User: The target, an ArpU family transcriptional regulator from Bacillus, has this sequence: MNGGEPYCMNQLSFFEDIDEKEMRRLVVKELKNYKALCVRMKNQEEQAQAGCVVLFPKMKGDDKNHAIRFKQIERTLQNALDKDQRQIIELKYLGNEKVKDSYVYNELMMKRDNFYENKKIAIRLIAIALGII

The starting design, a 74-residue minibinder, has this one: SRFSPEEFALYMRRLGEEAAQAAGDDDELAELLHLFIIDLRKQGRSEDLLAVADYYARNIPSEEVREYAREVKQ

A model of the two together, with the target as the first chain:
């Protein structure tokens, strides 16, 4: 097949390739992981304030990787996104309940097209910052 | 340029497959519609945009996405 014909420009952008869909899935998975890591950091702080009390059984080898992942995702959310992009990610993925996109763009008073454009950009920027792409 | 009837049928069939894979996830379907809208607007393909929006408004199994598609047609 003769790829790269000028007439076929932009047909590939209608259906993002498999790598784009996989990238989005991985980013969303990391954001859900970050939510748990935030709770973990808070629980560990409380245990330390109570005199380093160990309350729950622990699997080997977890603590260092969890702290590094938390720090890197936190830095990404704070520094790689503009305000609108960060608000979208926080409301969509980091709250306590799963919410629809329409709840998010109505809460932020964003037009639908603007919301989806910024959501797409935010996810790509997170993927770049985390080294996923 | 414009969709040929064969191209339109192909893309709408693939859209149906993506919609089935989304398993009724309105957010995924809305994102697919948005991607079509952005690409077609950037290319100035107003007739193709209306055709895609009309197909979504009539055929996609999600009232929220059908409503979005109807807004595009306006």
């Amino acid at each position: 097949m003769n790829g790269g014909e000028p007439y076929c420009m932009n047909q590939l952008s209608f259906f993002e390739d498999i790598d784009e869909k996989e990238m989005r899935r991985l980013v969303v998975k990391e954001l859900k992981n970050y939510k748990a890591l935030c709770v973990r950091m808070k629980n560990q702080e409380e245990q330390a304030q109570a005199g380093c009390v160990v309350l729950f059984p622990k699997m080997k080898g977890d603590d260092k990787n969890h702290a590094i992942r938390f720090k890197q995702i936190e830095r990404t959310l704070q520094n790689a996104l503009d305000k609108d992009q960060r608000q979208i990610i926080e409301l969509k993925y980091l709250g306590n309940e799963k919410v629809k996109d329409s709840y998010v763009y109505n809460e932020l008073m964003m037009k639908r097209d603007n919301f989806y454009e910024n959501k797409k950009i935010a996810i790509r920027l997170i993927a770049i910052a985390l080294g996923i792409i | 340029s414009r969709f040929s009837p064969e191209e339109f049928a192909l893309y709408m069939r693939r859209l149906g497959e993506e919609a089935a894979q989304a398993a009724g996830d309105d957010d995924e379907l809305a994102e697919l519609l948005h991607l079509f809208i952005i690409d077609l607007r950037k290319q100035g393909r107003s007739e193709d945009l209306l055709a895609v929006a009309d197909y979504y408004a009539r055929n996609i199994p999600s009232e929220e996405v059908r409503e979005y598609a109807r807004e595009v047609k306006q």

What does the site on the target look like?

Reply: One part, near the target's N-terminus, offers the aromatic pair F14 and F15, followed by K21 and R24. The other runs from K92 to K120 and is rich in charged residues, with Y116 among them. Every structure and effect on binding described here comes from computation rather than measurement.

User: What does the binder mutation Y68L do?

Reply: Y68 is in helix 4, and its contacts are unknown because the starting design has no reliable pose. The mutant scores below the start. It cannot be placed reliably either, so no contact explains the drop, and tyrosine stays.

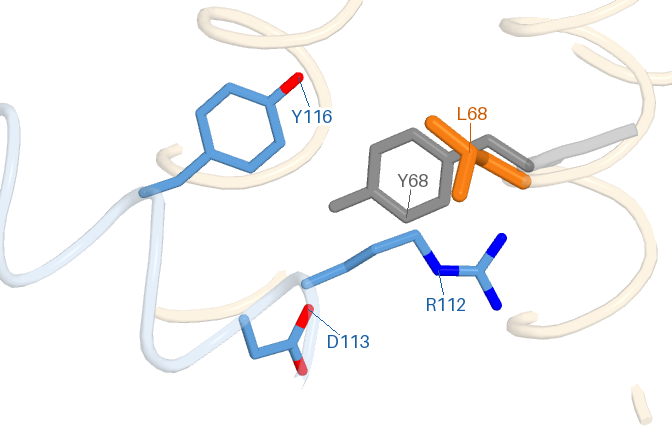
Y68L near target R112, D113 and Y116, with the old side chain gray, the new one orange and target residues blue. The close-ups each come from a single predicted structure, whose polar contacts are dashed; the text counts only contacts that most of the models share.

User: And F36Q?

Reply: The partners of F36, in helix 2, are likewise unknown. The mutation is predicted to be beneficial, and this mutant becomes the working design. It has a credible pose, with Q36 grazing target F14 and F15. A slimmer, polar side chain may leave those rings more room to settle against the binder.

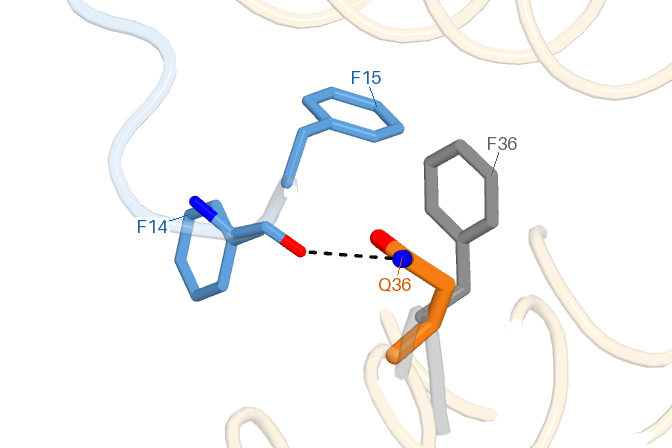
F36Q beside target F14 and F15.

User: What happens with E18A?

Reply: E18, in helix 1, rests on target F15 and forms a salt bridge with target K21. The change is predicted to be neutral and is not kept. Alanine only brushes target I18 and K21, and the pose shifts. New salt bridges, from binder R14 to target D19 and binder E28 to target K21, may offset the losses.

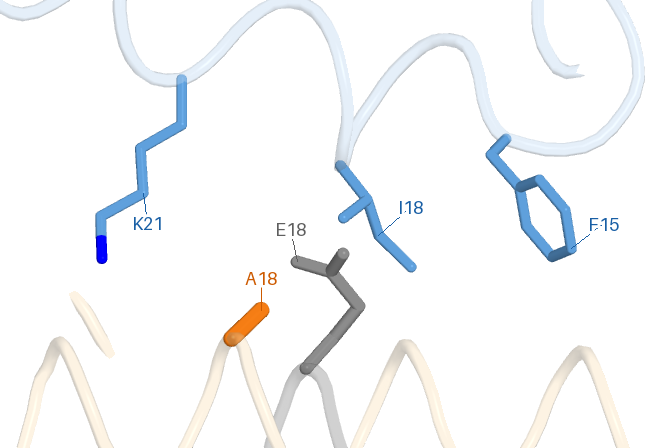
E18A with target F15, I18 and K21.

User: How does R14Y fare?

Reply: Binder R14, also in helix 1, lies against target F15. Tyrosine is predicted to impair binding, so arginine stays. The mutant's pose is uncertain, but a rigid ring may fit less easily here than arginine's flexible chain.

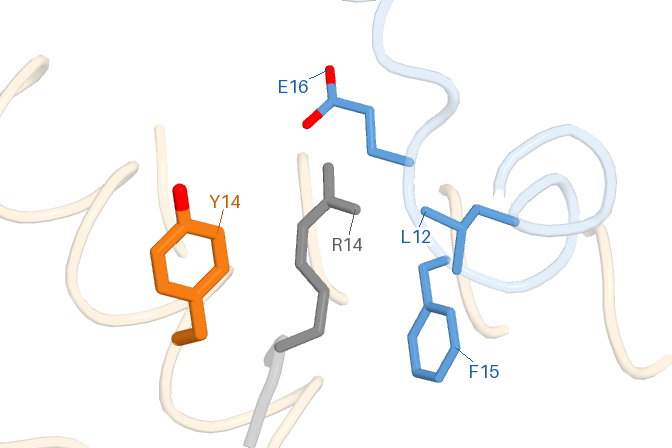
R14Y with target L12, F15 and E16.

User: What about Y11V?

Reply: Y11, in helix 1, contacts both target F14 and F15. The mutant scores about level with the working design, which is retained. Valine reaches only F15, while binder L35 picks up target E16. The aromatic ring at position 11 seems dispensable.

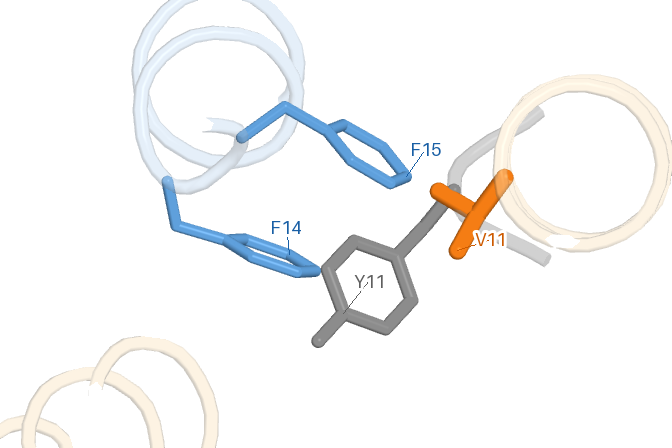
Y11V beside target F14 and F15.

User: What does Q36M do?

Reply: Binder Q36 makes only light contact with target F14 and F15. Methionine is predicted to be deleterious and is dropped. No dependable pose emerges. Since both methionine and phenylalanine trail glutamine, polarity may matter here, despite the aromatic neighbors.

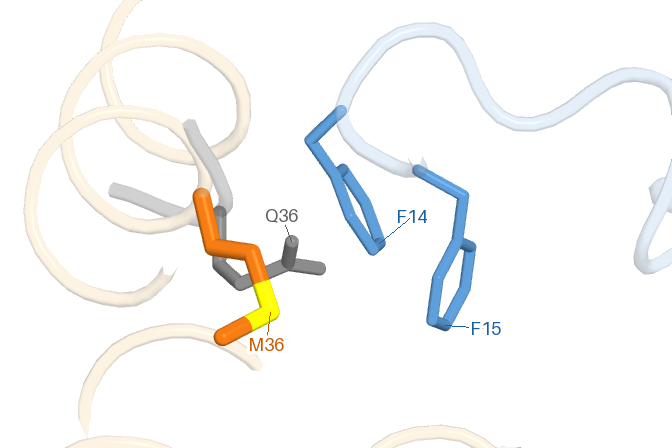
Q36M beside target F14 and F15.

User: And E31I?

Reply: E31, in helix 2, forms salt bridges with target R24 and K119, lies against Y116, and sits near the like-charged D101. The mutant scores far below the working design and cannot be placed with confidence. Isoleucine cannot pair with either positive residue, which probably outweighs any relief from repulsion. E31 stays.

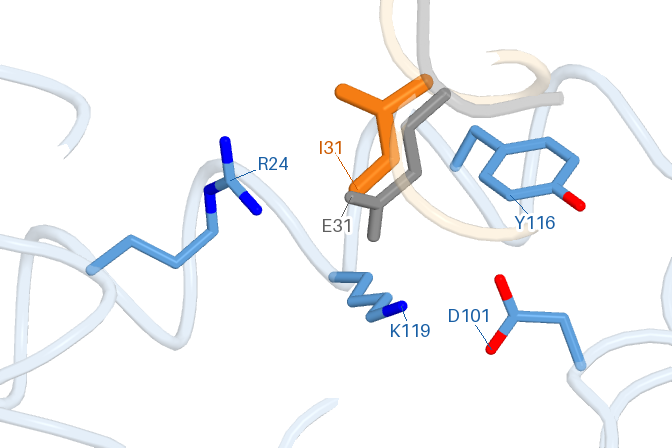
E31I laid onto the earlier design's pose, with target R24, D101, Y116 and K119.

User: What is the effect of D27K?

Reply: D27, early in helix 2, forms a salt bridge with target K92 and touches target K100 and D101, hydrogen bonding to the latter's backbone despite their shared charge. Lysine is predicted to be strongly deleterious and is not kept. The pose becomes unreliable, plausibly because a positive charge now faces the target's lysines.

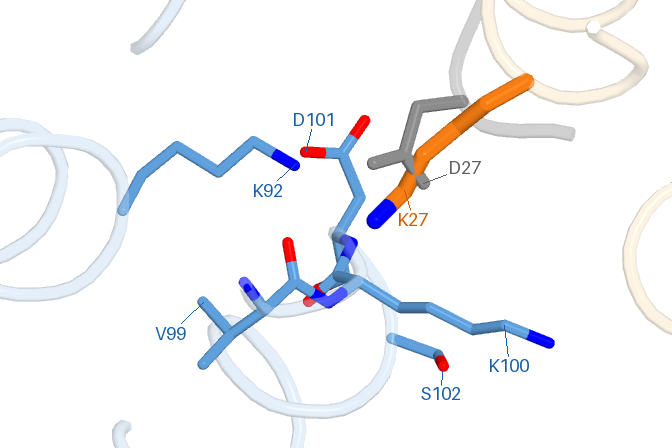
D27K laid onto the earlier design's pose, with target K92, K100 and D101.

User: How about F3L?

Reply: F3, in the binder's opening loop, leans on target F14. The mutation is predicted to impair binding, so F3 remains. There is no trustworthy pose to inspect, though the smaller leucine may be a poor substitute for contact between two rings.

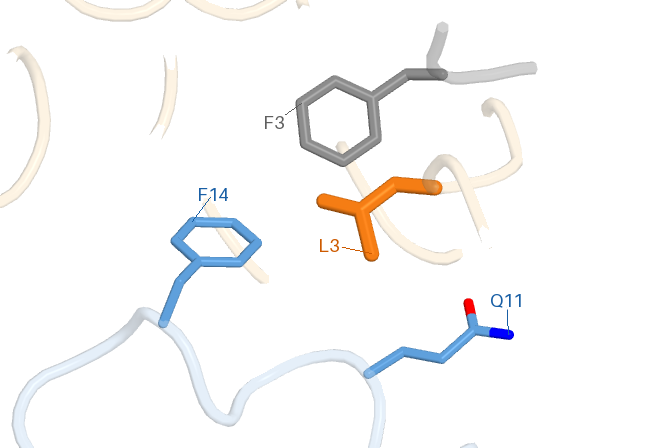
F3L with target Q11 and F14.

User: What does D27N give?

Reply: Binder D27 still pairs with target K92 and bonds to the backbone of target D101. This mutant scores far below the working design, has no clear pose, and is set aside. Asparagine preserves the size and can still hydrogen bond, so this result and D27K together point to the negative charge as the important feature.

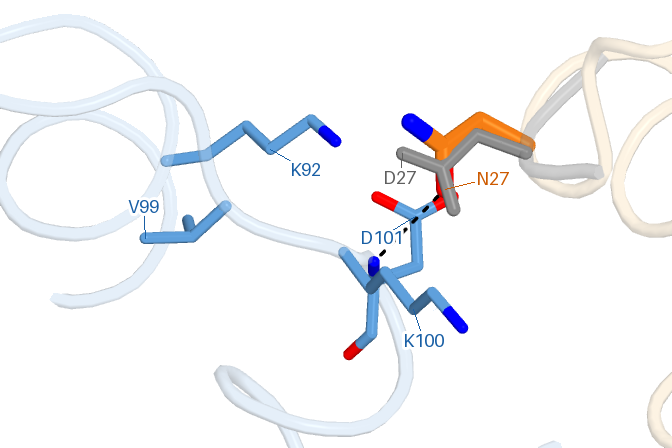
D27N with target K92, V99, K100 and D101.

User: And E7V?

Reply: E7, in helix 1, just grazes target Y7 and M9. The mutation is predicted to be neutral and is not carried forward. Valine meets target Q11, while target F14 gains contact with binder L32 and loses it with binder Y11 and L40. These exchanges may roughly cancel.

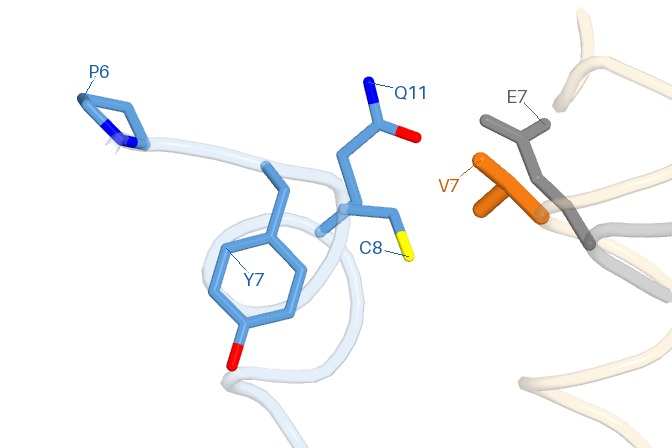
E7V with target P6, Y7, C8 and Q11.

User: What about its neighbor, with E6W?

Reply: Binder E6 has no consistent partner on the target. The mutant scores about the same as the working design, which stands. Tryptophan only skims target N10. In a shifted pose, binder F8 and M12 reach target F14, but binder Y11 and R14 leave target F15, apparently for no net gain.

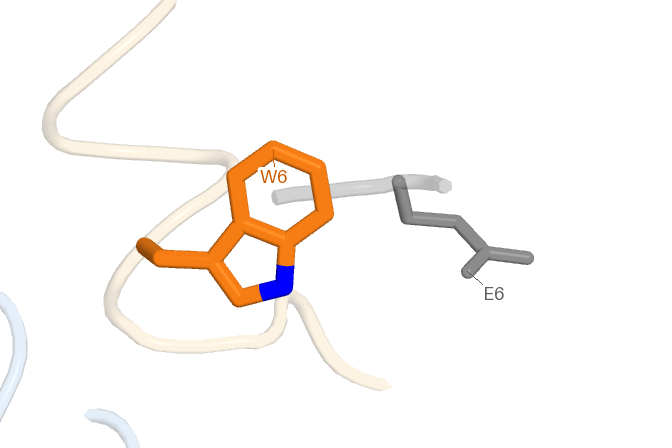
E6W with the old binder laid onto the new pose and no target residue close enough to draw.

User: How does L35W fare?

Reply: L35, in helix 2, scarcely reaches target K120. Tryptophan is predicted to improve binding greatly and joins the working design. It lies against target Y116, E117 and K120, where its broad ring probably covers surface that leucine leaves open. Elsewhere, binder E64 gains a salt bridge to target K100, while binder E31 loses its bridge to target R24 and binder Y68 its hydrogen bond to target D113.

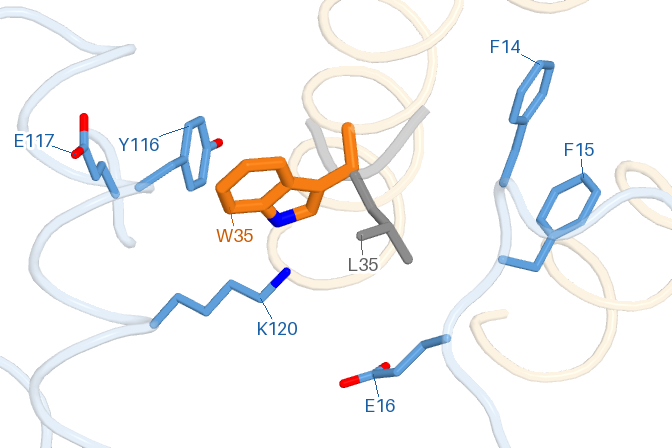
L35W with target F14, F15, E16, Y116, E117 and K120.

User: And H34R, next to it?

Reply: H34, in helix 2, sits against target D113 and Y116. Arginine is predicted to be strongly deleterious, so histidine stays. The pose is uncertain. Although arginine could in principle pair with D113, it may be too long for this space.

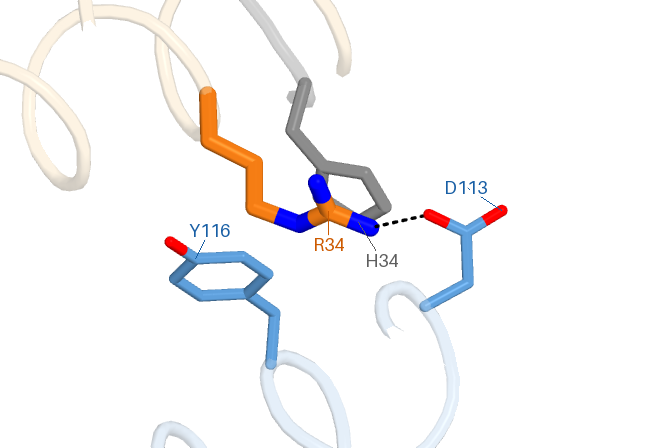
H34R beside target D113 and Y116.

User: What happens with R14F?

Reply: Binder R14 still rests on target F15. The mutant scores below the working design and is dropped. The new ring touches target Q11 and F15, while binder D39 loses target F14. These contacts do not clearly explain the decline, but with R14Y it suggests that aromatic rings suit this position less than arginine.

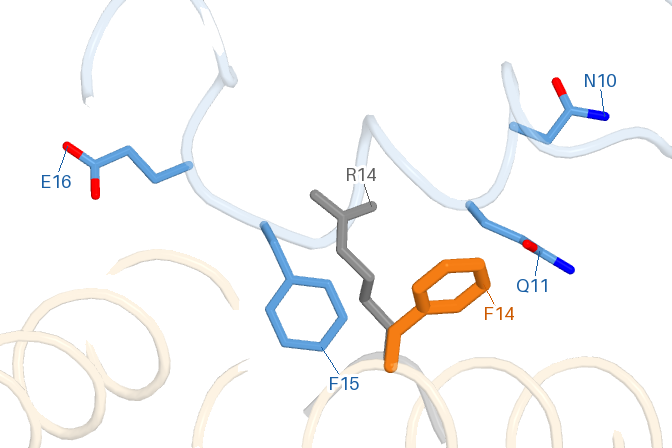
R14F with target N10, Q11, F15 and E16.

User: What does Y11L do?

Reply: Binder Y11 now contacts target L12, F14 and F15. Leucine is predicted to be beneficial and is carried forward. It nestles against target Q11, F14 and F15. Binder M12 also reaches target F14, binder Q36 hydrogen bonds to that residue's backbone, and binder D25 pairs with target K98, though binder Q21 and D39 lose contacts. Leucine may allow a closer fit than tyrosine while spanning both rings, which valine does not do in the earlier design.

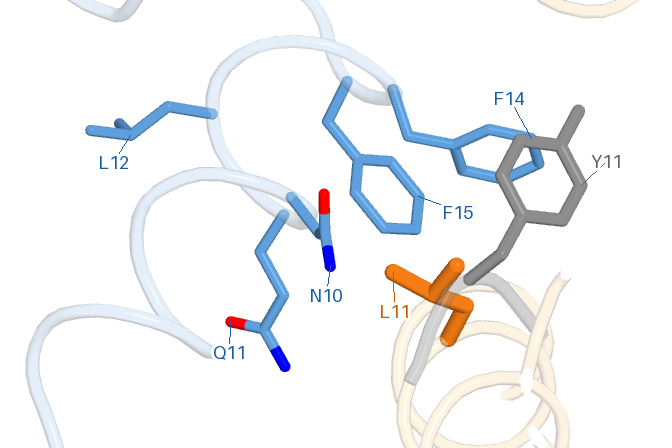
Y11L with target N10, Q11, L12, F14 and F15.

User: How about H34W?

Reply: Binder H34 now hydrogen bonds to target D113 as well as touching it and Y116. Tryptophan is predicted to impair binding severely and is not kept. It contacts target D113, Y116 and E117 but lacks the hydrogen bond, and binder W35 loses target Y116, which suggests crowding. A new salt bridge from binder R41 to target D113 apparently cannot compensate.

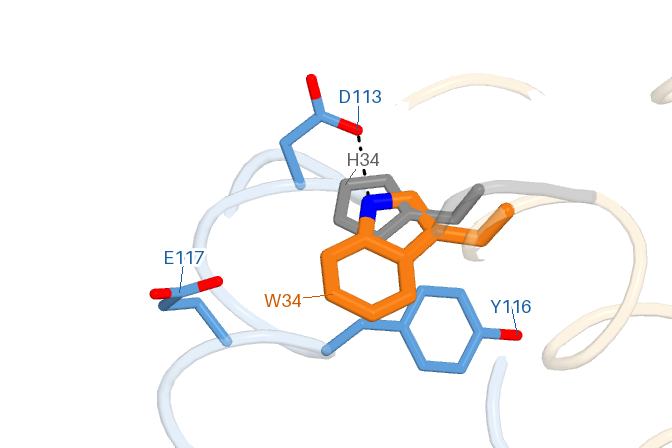
H34W with target D113, Y116 and E117.

User: And H34I?

Reply: This replaces the same histidine, with its contacts to target D113 and Y116. The mutant scores far below the working design. Isoleucine touches only Y116, and the pose shifts, separating binder F3 from target F14 and binder D26 from target K100. Taken together, the replacements suggest that this position needs histidine's combination of compact shape and hydrogen bonding.

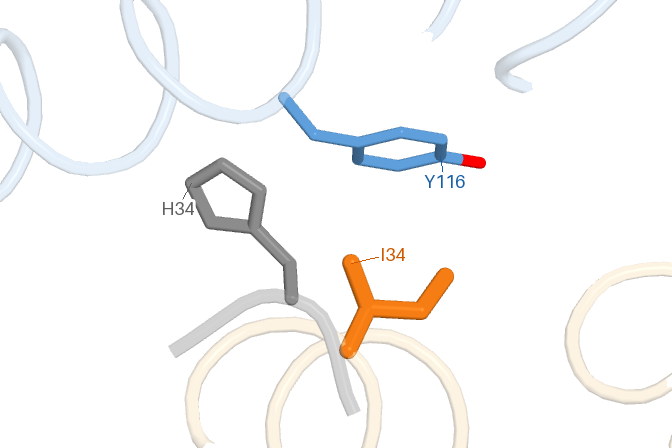
H34I beside target Y116, with the old binder laid onto the new pose.

User: Which design comes out best overall?

Reply: F36Q+L35W+Y11L, which scores far above the start and has a confidently predicted interface. Its sequence is: SRFSPEEFALLMRRLGEEAAQAAGDDDELAELLHWQIIDLRKQGRSEDLLAVADYYARNIPSEEVREYAREVKQ

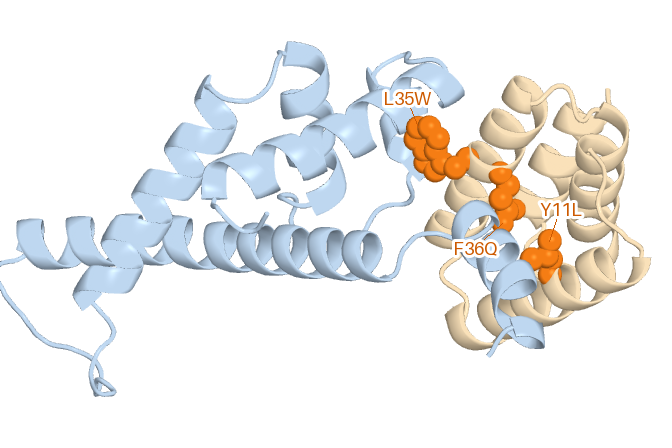
The whole final complex, with the target pale blue, the binder pale orange and side chains that differ from the start as orange spheres.

User: What does this target want from a binder?

Reply: The predictions favor a mostly hydrophobic surface around target F14 and F15, supplied by binder F3, L11, M12, L15, L32 and V52. Phenylalanine is preferred at binder position 3 and leucine at 11, with flexible arginine at 14 and polar glutamine at 36, which can bond to the target's backbone.

Around target Y116, they favor a broad tryptophan at binder position 35 beside a compact histidine at 34. They also favor acidic residues facing the target's lysines, especially binder D27 against K92 and binder E31 against K119.

The binder changes to avoid are removing those charges, replacing H34, putting aromatic rings at 14 or hydrophobic residues at 36, and, on less structural evidence, shrinking F3 or Y68 to leucine. Binder positions 6, 7 and 18 tolerate the mutations tried, with no predicted gain.